User: How can a small protein grip a long helical surface where nonpolar side chains alternate with small alanines and polar groups? My target is a methyl-accepting chemotaxis protein from Bacillales, possibly just one domain of it, and my design is a 66-residue minibinder.

Target: MNEVNEQIETLKVTSAKIQDVTGIVSSIADQTNLLALNAAIEAARAGEYGRGFAVVADEVRKLAEQTKSSLDNVSTLISETNKGIAGVNQSVAQANILVSNGVEGINQL

Starting binder: SVEEFVKLEKELEEAAANLKETAERFDEAYKKPLKGEESLKEFLKALKELKDALKEVNKVLDAKAN

This is the structural model for those sequences.
């Protein structure tokens, strides 16, 4: 029981940390889309010297969009993990009820 | 496994911290007036570092999705 409780607590803490970090990453990905657009504009102003800019700026934009998509998958994983934690807590509560009833039944013999 | 979940969280924290740092450096470089070839080179370097930081974050996120 103590090891199961430790694993549940670790999952709760870890899930909260991932949720916090994915919020930060989402904000940076949104900002990165804007920064990539601005970099592409500066590349156009730099002429021949800026052609490497345009390629890299487009790659950054695409990676930021991929990041947003991957964050949606992580949000689903977090939701499923939280549901699993709730299910384990419920199963442990039911098992404790069954053990308590079994002990009570033995004592009444 | 819980161990894999904790490991991925730690990797994500590290990658996100690097991404935040590179995004801040790029934003500061962008705010400077672009004055000649040297500031354009500095700007491109910061943009490439931001690209690499995003690749690292995506690698961690995609590993978690698998």
């Amino acid at each position: 029981m103590n090891e199961v409780n430790e694993q549940i607590e670790t999952l709760k803490v870890t899930s909260a940390k991932i949720q916090d970090v994915t919020g930060i990453v989402s904000s940076i990905a949104d900002q990165t889309n804007l920064l990539a657009l601005n970099a592409a504009i500066e590349a156009a102003r730099a002429g021949e010297y800026g052609r490497g800019f345009a390629v890299v700026a487009d790659e950054v934009r695409k990676l930021a969009e991929q990041t947003k998509s991957s964050l949606d998958n992580v949000s689903t994983l977090i939701s499923e993990t939280n549901k699993g934690i709730a299910g384990v807590n419920q199963s442990v509560a039911q098992a404790n009820i069954l053990v308590s009833n079994g002990v009570e039944g033995i004592n009444q013999l | 496994s819980v161990e894999e979940f904790v490991k991925l969280e730690k990797e994500l924290e590290e990658a996100a911290a690097n991404l935040k740092e590179t995004a801040e450096r790029f934003d500061e470089a962008y705010k400077k007036p672009l004055k000649g070839e040297e500031s354009l080179k500095e700007f491109l370097k910061a943009l490439k570092e931001l690209k690499d930081a995003l690749k690292e974050v995506n690698k961690v996120l995609d590993a978690k999705a698998n």

Model: It has to cover the nonpolar patches without burying polar groups that lack a partner, and this binder lays two helices along the site. Every structure and outcome here is computed, and none is measured.

User: Compare the L34→A mutant with the starting binder: which binds more tightly?

Model: The mutant is predicted to, so it becomes the working design, the base for further edits. At the end of binder helix 1, L34 rests against target E42, whereas alanine has no lasting contact. Removing a greasy group from beside a carboxylate may help, though the contacts alone do not explain the gain.

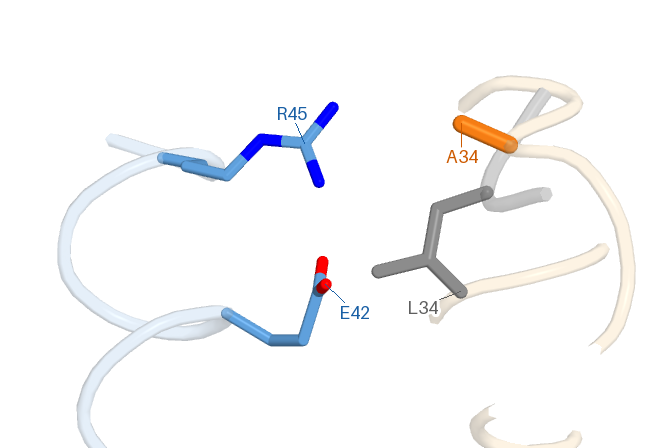
L34→A near target E42 and R45, with the old side chain gray, the new one orange and target residues blue. Only one of the repeated predictions is pictured each time, with dashes for its possible hydrogen bonds; the description keeps to bonds found in a majority of the models.

User: Does L44→E weaken binding?

Model: No, predicted binding looks unaffected, and the working design keeps L44. This helix 2 leucine meets target F53 and V56. Glutamate retains only F53, and binder F5 loses target S15. Glutamate's methylenes may supply enough of the packing while its charge stays in water.

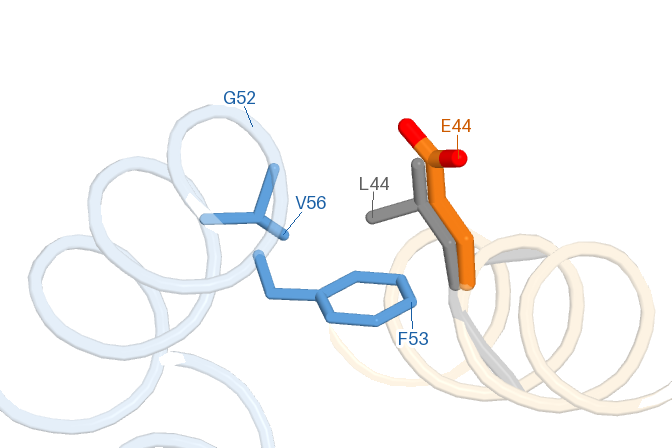
L44→E with target F53 and V56.

User: Does the E9→L mutant hold on to the target more tightly?

Model: Seemingly not; its predicted grip loosens. Both side chains reach from helix 1 to target T14, K17 and I18, while other contacts shift, with binder V6 leaving target T14 and binder K51 gaining target L63. Leucine plausibly sacrifices a useful negative charge near target K17.

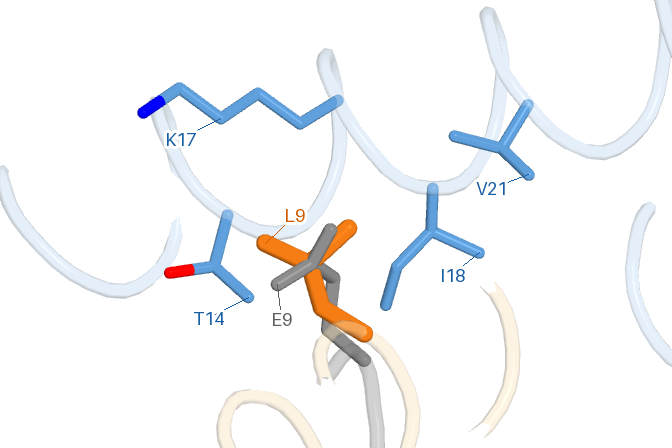
L9 in the E9→L mutant, with target T14, K17, I18 and V21.

User: I'm thinking about K20→F for the binder. Worth it?

Model: Probably not; binding is predicted to fall sharply. K20 in helix 1 lies against target I28, and so does phenylalanine. However, binder V6, Y30 and L54 lose target T14, E42 and V60, respectively. Such scattered losses suggest that a rigid ring in place of flexible lysine disturbs how the whole binder sits.

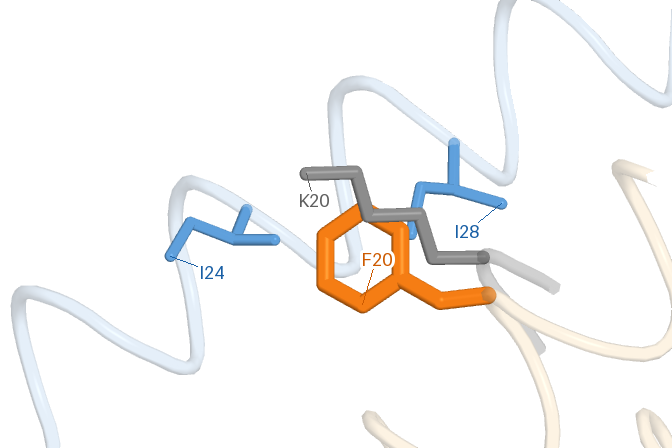
K20→F with target I24 and I28.

User: Which binds more tightly, the L12→W mutant or the working design?

Model: The working design, according to the prediction. L12 in helix 1 touches target V21. Tryptophan spreads over target I18, V21, T22, V25 and L71, hydrogen bonding to T22 and the I18 backbone. Meanwhile, binder D62 loses its hydrogen bond to target S70. Accommodating the large ring may cost more than its added contacts repay.

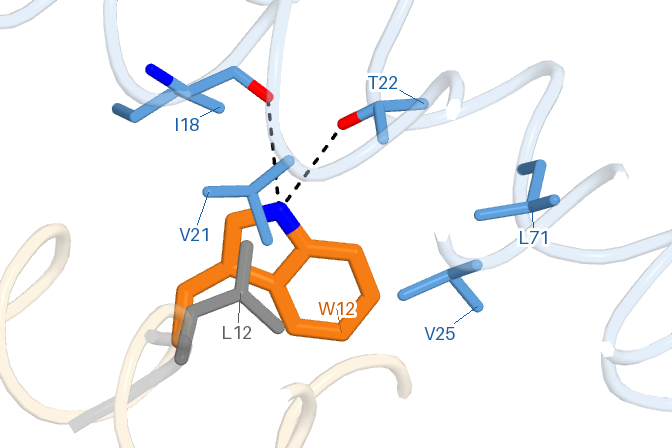
L12→W with target I18, V21, T22, V25 and L71.

User: Does F5→L weaken binding?

Model: No, computed binding is about the same, and F5 stays. Early in helix 1, its ring lies against target L11, T14, S15, I18 and T81. Leucine only grazes that patch, so close aromatic packing appears dispensable here.

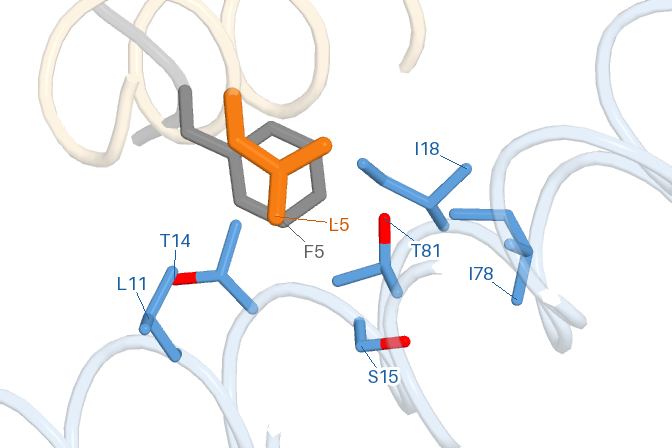
F5→L with target L11, T14, S15, I18, I78 and T81.

User: Does the N58→D mutant hold on more tightly?

Model: Seemingly not; its modelled grip loosens. N58 in helix 2 hydrogen bonds to target T67 and the backbone of target L63. Aspartate bonds to target Q66 and S70 instead, and binder D62 loses its own bond to S70. Asparagine's amide can donate a hydrogen bond to a backbone carbonyl and a carboxylate cannot, which probably accounts for the loss.

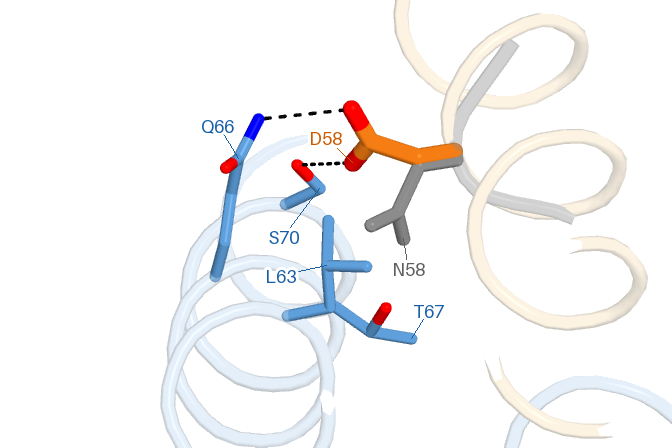
N58→D with target L63, Q66, T67 and S70.

User: Would L54→K be worth making?

Model: Probably not; a large drop in binding is predicted. L54 in helix 2 sits against target V60 and L63. The mutant cannot be placed reliably on the target, so its contacts are unknown, but burying a charge in that nonpolar patch is likely to be costly.

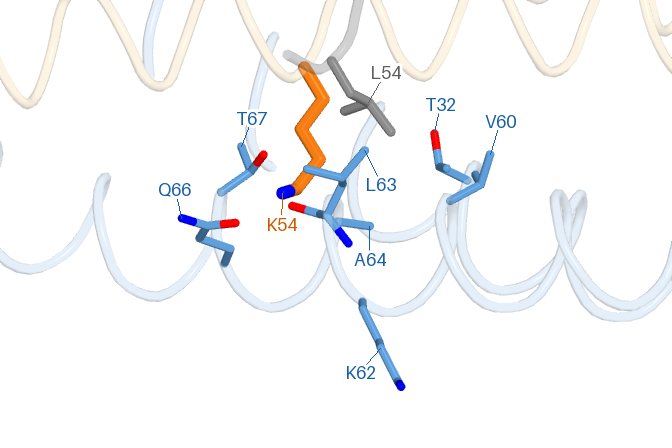
L54→K, overlaid on the working design's pose, with target residues including V60, L63 and A64.

User: Compare the L40→I mutant with the working design: which binds better?

Model: Neither; the predictions look equivalent, so L40 stays. Near the start of helix 2, leucine meets target A46 and F53. Isoleucine keeps F53 and trades A46 for target Y49, while binder L47 loses target A39. Either branching pattern seems to cover this aromatic patch adequately.

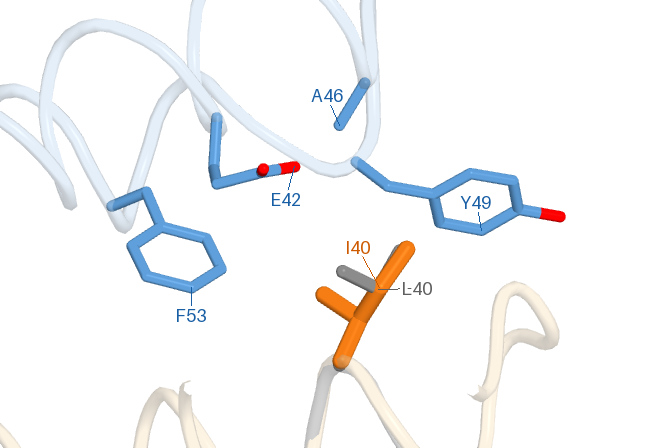
L40→I with target A46, Y49 and F53.

User: Does P33→F weaken binding?

Model: No, it is predicted to strengthen it, and it joins L34→A in the working design. Proline, late in helix 1, makes no persistent contact. Phenylalanine reaches target E42 and A43, and binder Y30 gains target A39, although binder V6, E13 and L47 lose some packing. The ring may fill the space above a small alanine, and replacing proline may also steady the helix. This mutant cannot separate those effects.

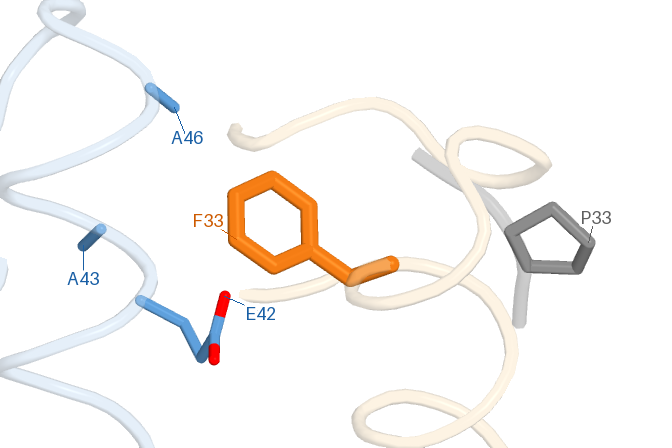
P33→F with target E42, A43 and A46, the old binder overlaid on the new pose.

User: Does the E9→N mutant grip more tightly?

Model: Seemingly not; weaker binding is predicted. Asparagine keeps glutamate's contacts with target T14 and I18 but drops K17, while binder E13 gains target V21 and binder F5 loses target I78. As with leucine, removing the charge near K17 may be the cost, and polarity alone does not appear to replace it.

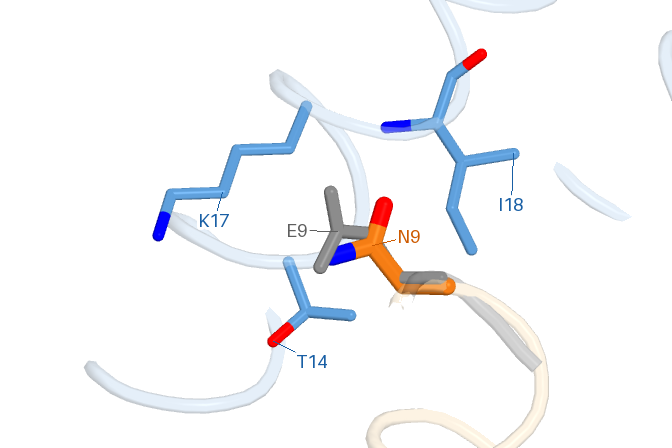
E9→N with target T14, K17 and I18.

User: I'm considering F43→W. Worth it?

Model: Not for binding; no change is expected, so F43 stays. From helix 2 it already covers target A39 and F53. Tryptophan adds target E42, but binder Y30 loses A39, so the larger ring may simply redistribute the packing.

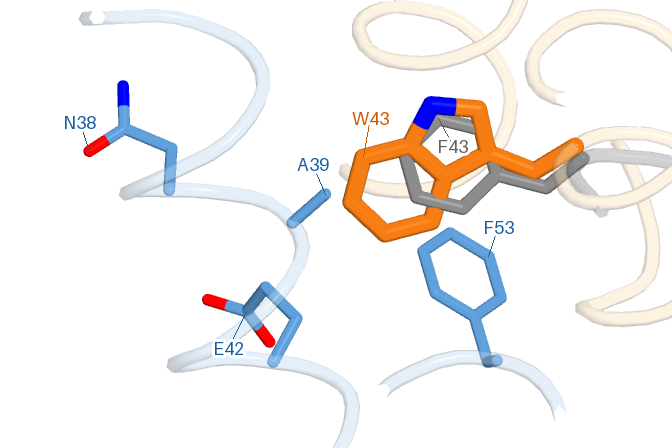
F43→W with target A39, E42 and F53.

User: Between the A23→F mutant and the working design, which binds more tightly?

Model: The mutant is predicted to, and the working design takes up the edit. A23, in helix 1, only brushes target I28. Phenylalanine extends across target I28, Q31, T32 and L35, and among other shifts, binder Y30 gains L35. The ring probably fills a gap left by alanine, covering nonpolar side chains and the carbon portions of their polar neighbors.

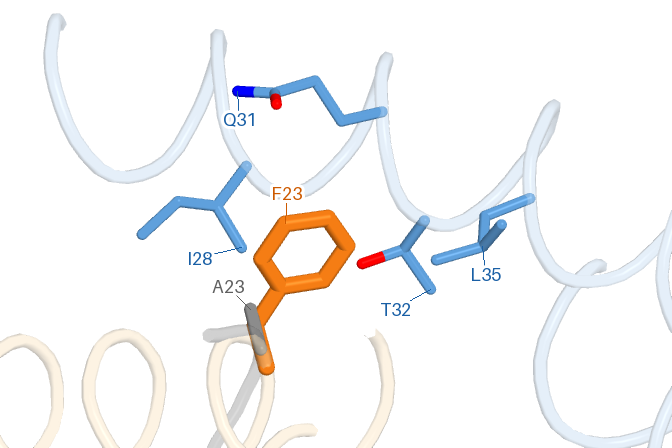
A23→F with target I28, Q31, T32 and L35.

User: Does K20→A weaken binding?

Model: Yes, in the prediction it does. Alanine hardly reaches target I28, where lysine rests. Binder F23 also loses target T32, and binder F5 and V6 lose target T14, despite new packing nearby. Since phenylalanine fares badly too, the position seems to suit lysine's long, flexible stem and charged tip.

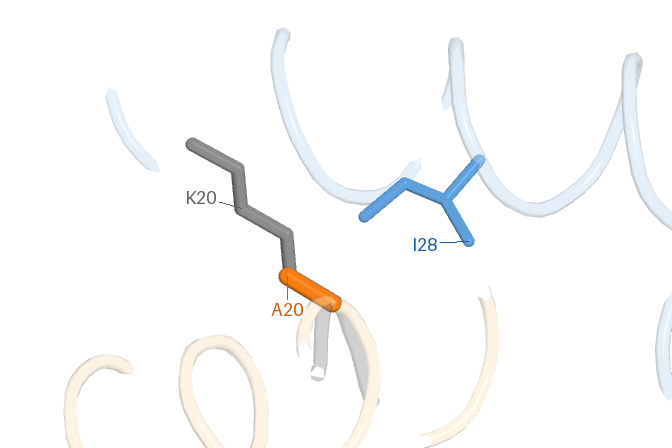
K20→A with target I28.

User: On the current working design, does F5→L tighten the hold?

Model: Seemingly not; the predicted grip stays similar, and F5 remains. Phenylalanine here meets target L11, T14 and I18. Leucine keeps T14 and I18, and binder L8 also settles against I18. Again, a smaller nonpolar side chain seems sufficient.

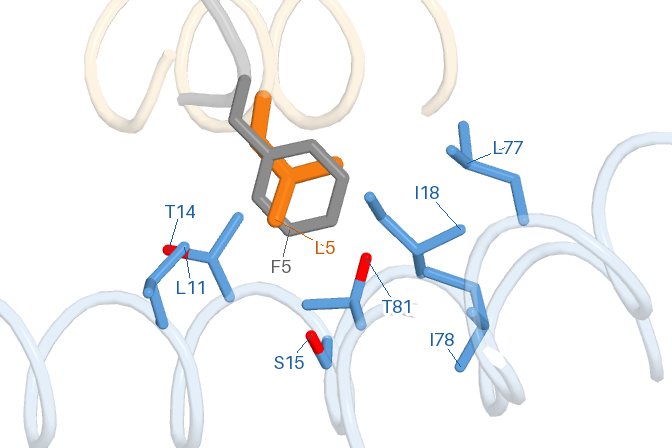
F5→L with target residues including L11, T14 and I18.

User: What about E9→G? Is it worthwhile?

Model: Not for binding; little change is expected, and E9 stays. Glycine gives up target T14 and K17 and only skims I18, but binder E13 now forms a salt bridge with K17. That substitute charge may explain why glycine is tolerated when leucine and asparagine are not, though those edits sit in different versions of the working design.

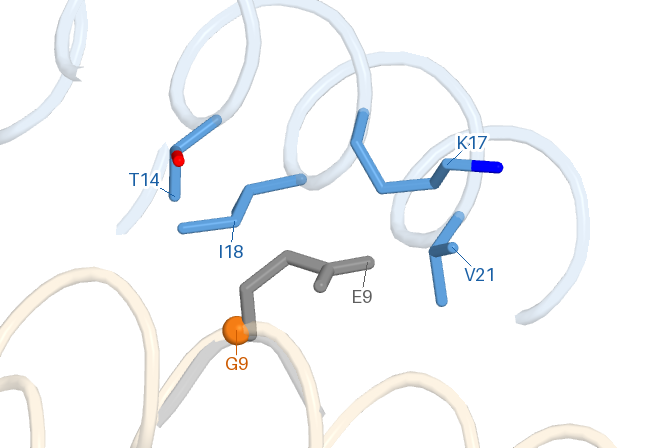
E9→G with target T14, K17, I18 and V21.

User: Compare the L40→Y mutant with the working design: which binds more tightly?

Model: Neither; they are computed to be about equal, so L40 stays. Leucine here touches target Y49 and F53. Tyrosine lies against target E48 and F53 and hydrogen bonds to the backbone at Y49 and F53, while binder A34 gains target E42. The new bonds may merely replace ones those groups would make with water.

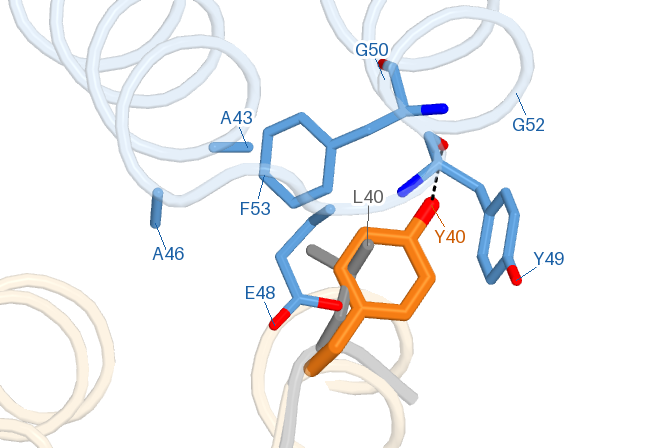
L40→Y with target residues including E48, Y49 and F53.

User: Which design comes out best overall?

Model: The P33→F/L34→A/A23→F mutant, which is predicted to bind far better than the start and has a confidently modelled interface.

Its sequence: SVEEFVKLEKELEEAAANLKETFERFDEAYKKFAKGEESLKEFLKALKELKDALKEVNKVLDAKAN

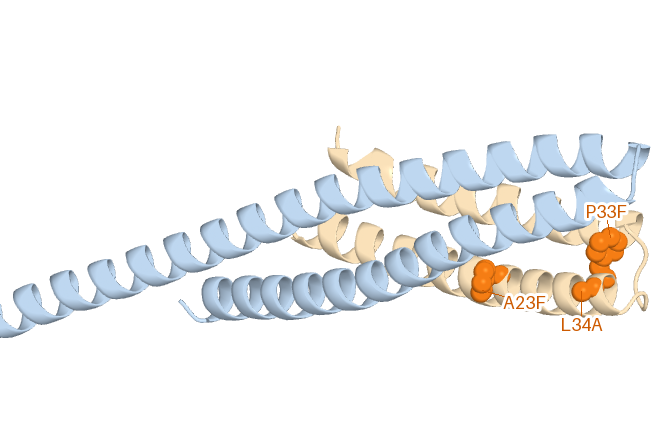
The whole final complex, with the target pale blue, the binder pale orange and the A23→F/P33→F/L34→A side chains as orange spheres.

User: So what does this target want from a binder?

Model: The predictions favor a long nonpolar seam with a few matched polar groups. On binder helix 1, they favor phenylalanine at 23, against target I28 to L35, and at 33, against target E42 and A43, with a small alanine at 34. They also favor lysine at binder position 20, beside target I28, and apparently an acidic side chain near target K17.

On helix 2, binder L40, F43, L44 and L47 surround target F53, and binder L54 covers target L63 and A64. Binder N58 supplies an amide for target T67 and the L63 backbone. Binder K51 pairs with target E59 and binder D62 with target S70, though no edit tests either directly. There is some latitude at binder positions 5, 40 and 43 for other nonpolar or aromatic side chains, and 44 tolerates glutamate.

The predictions argue most strongly against lysine at binder position 54 and phenylalanine at 20, and also against alanine at 20, aspartate at 58, tryptophan at 12, and leucine or asparagine at 9. They favor added bulk where the old side chain scarcely reaches the target, and show no gain from it where that side chain is already in good contact.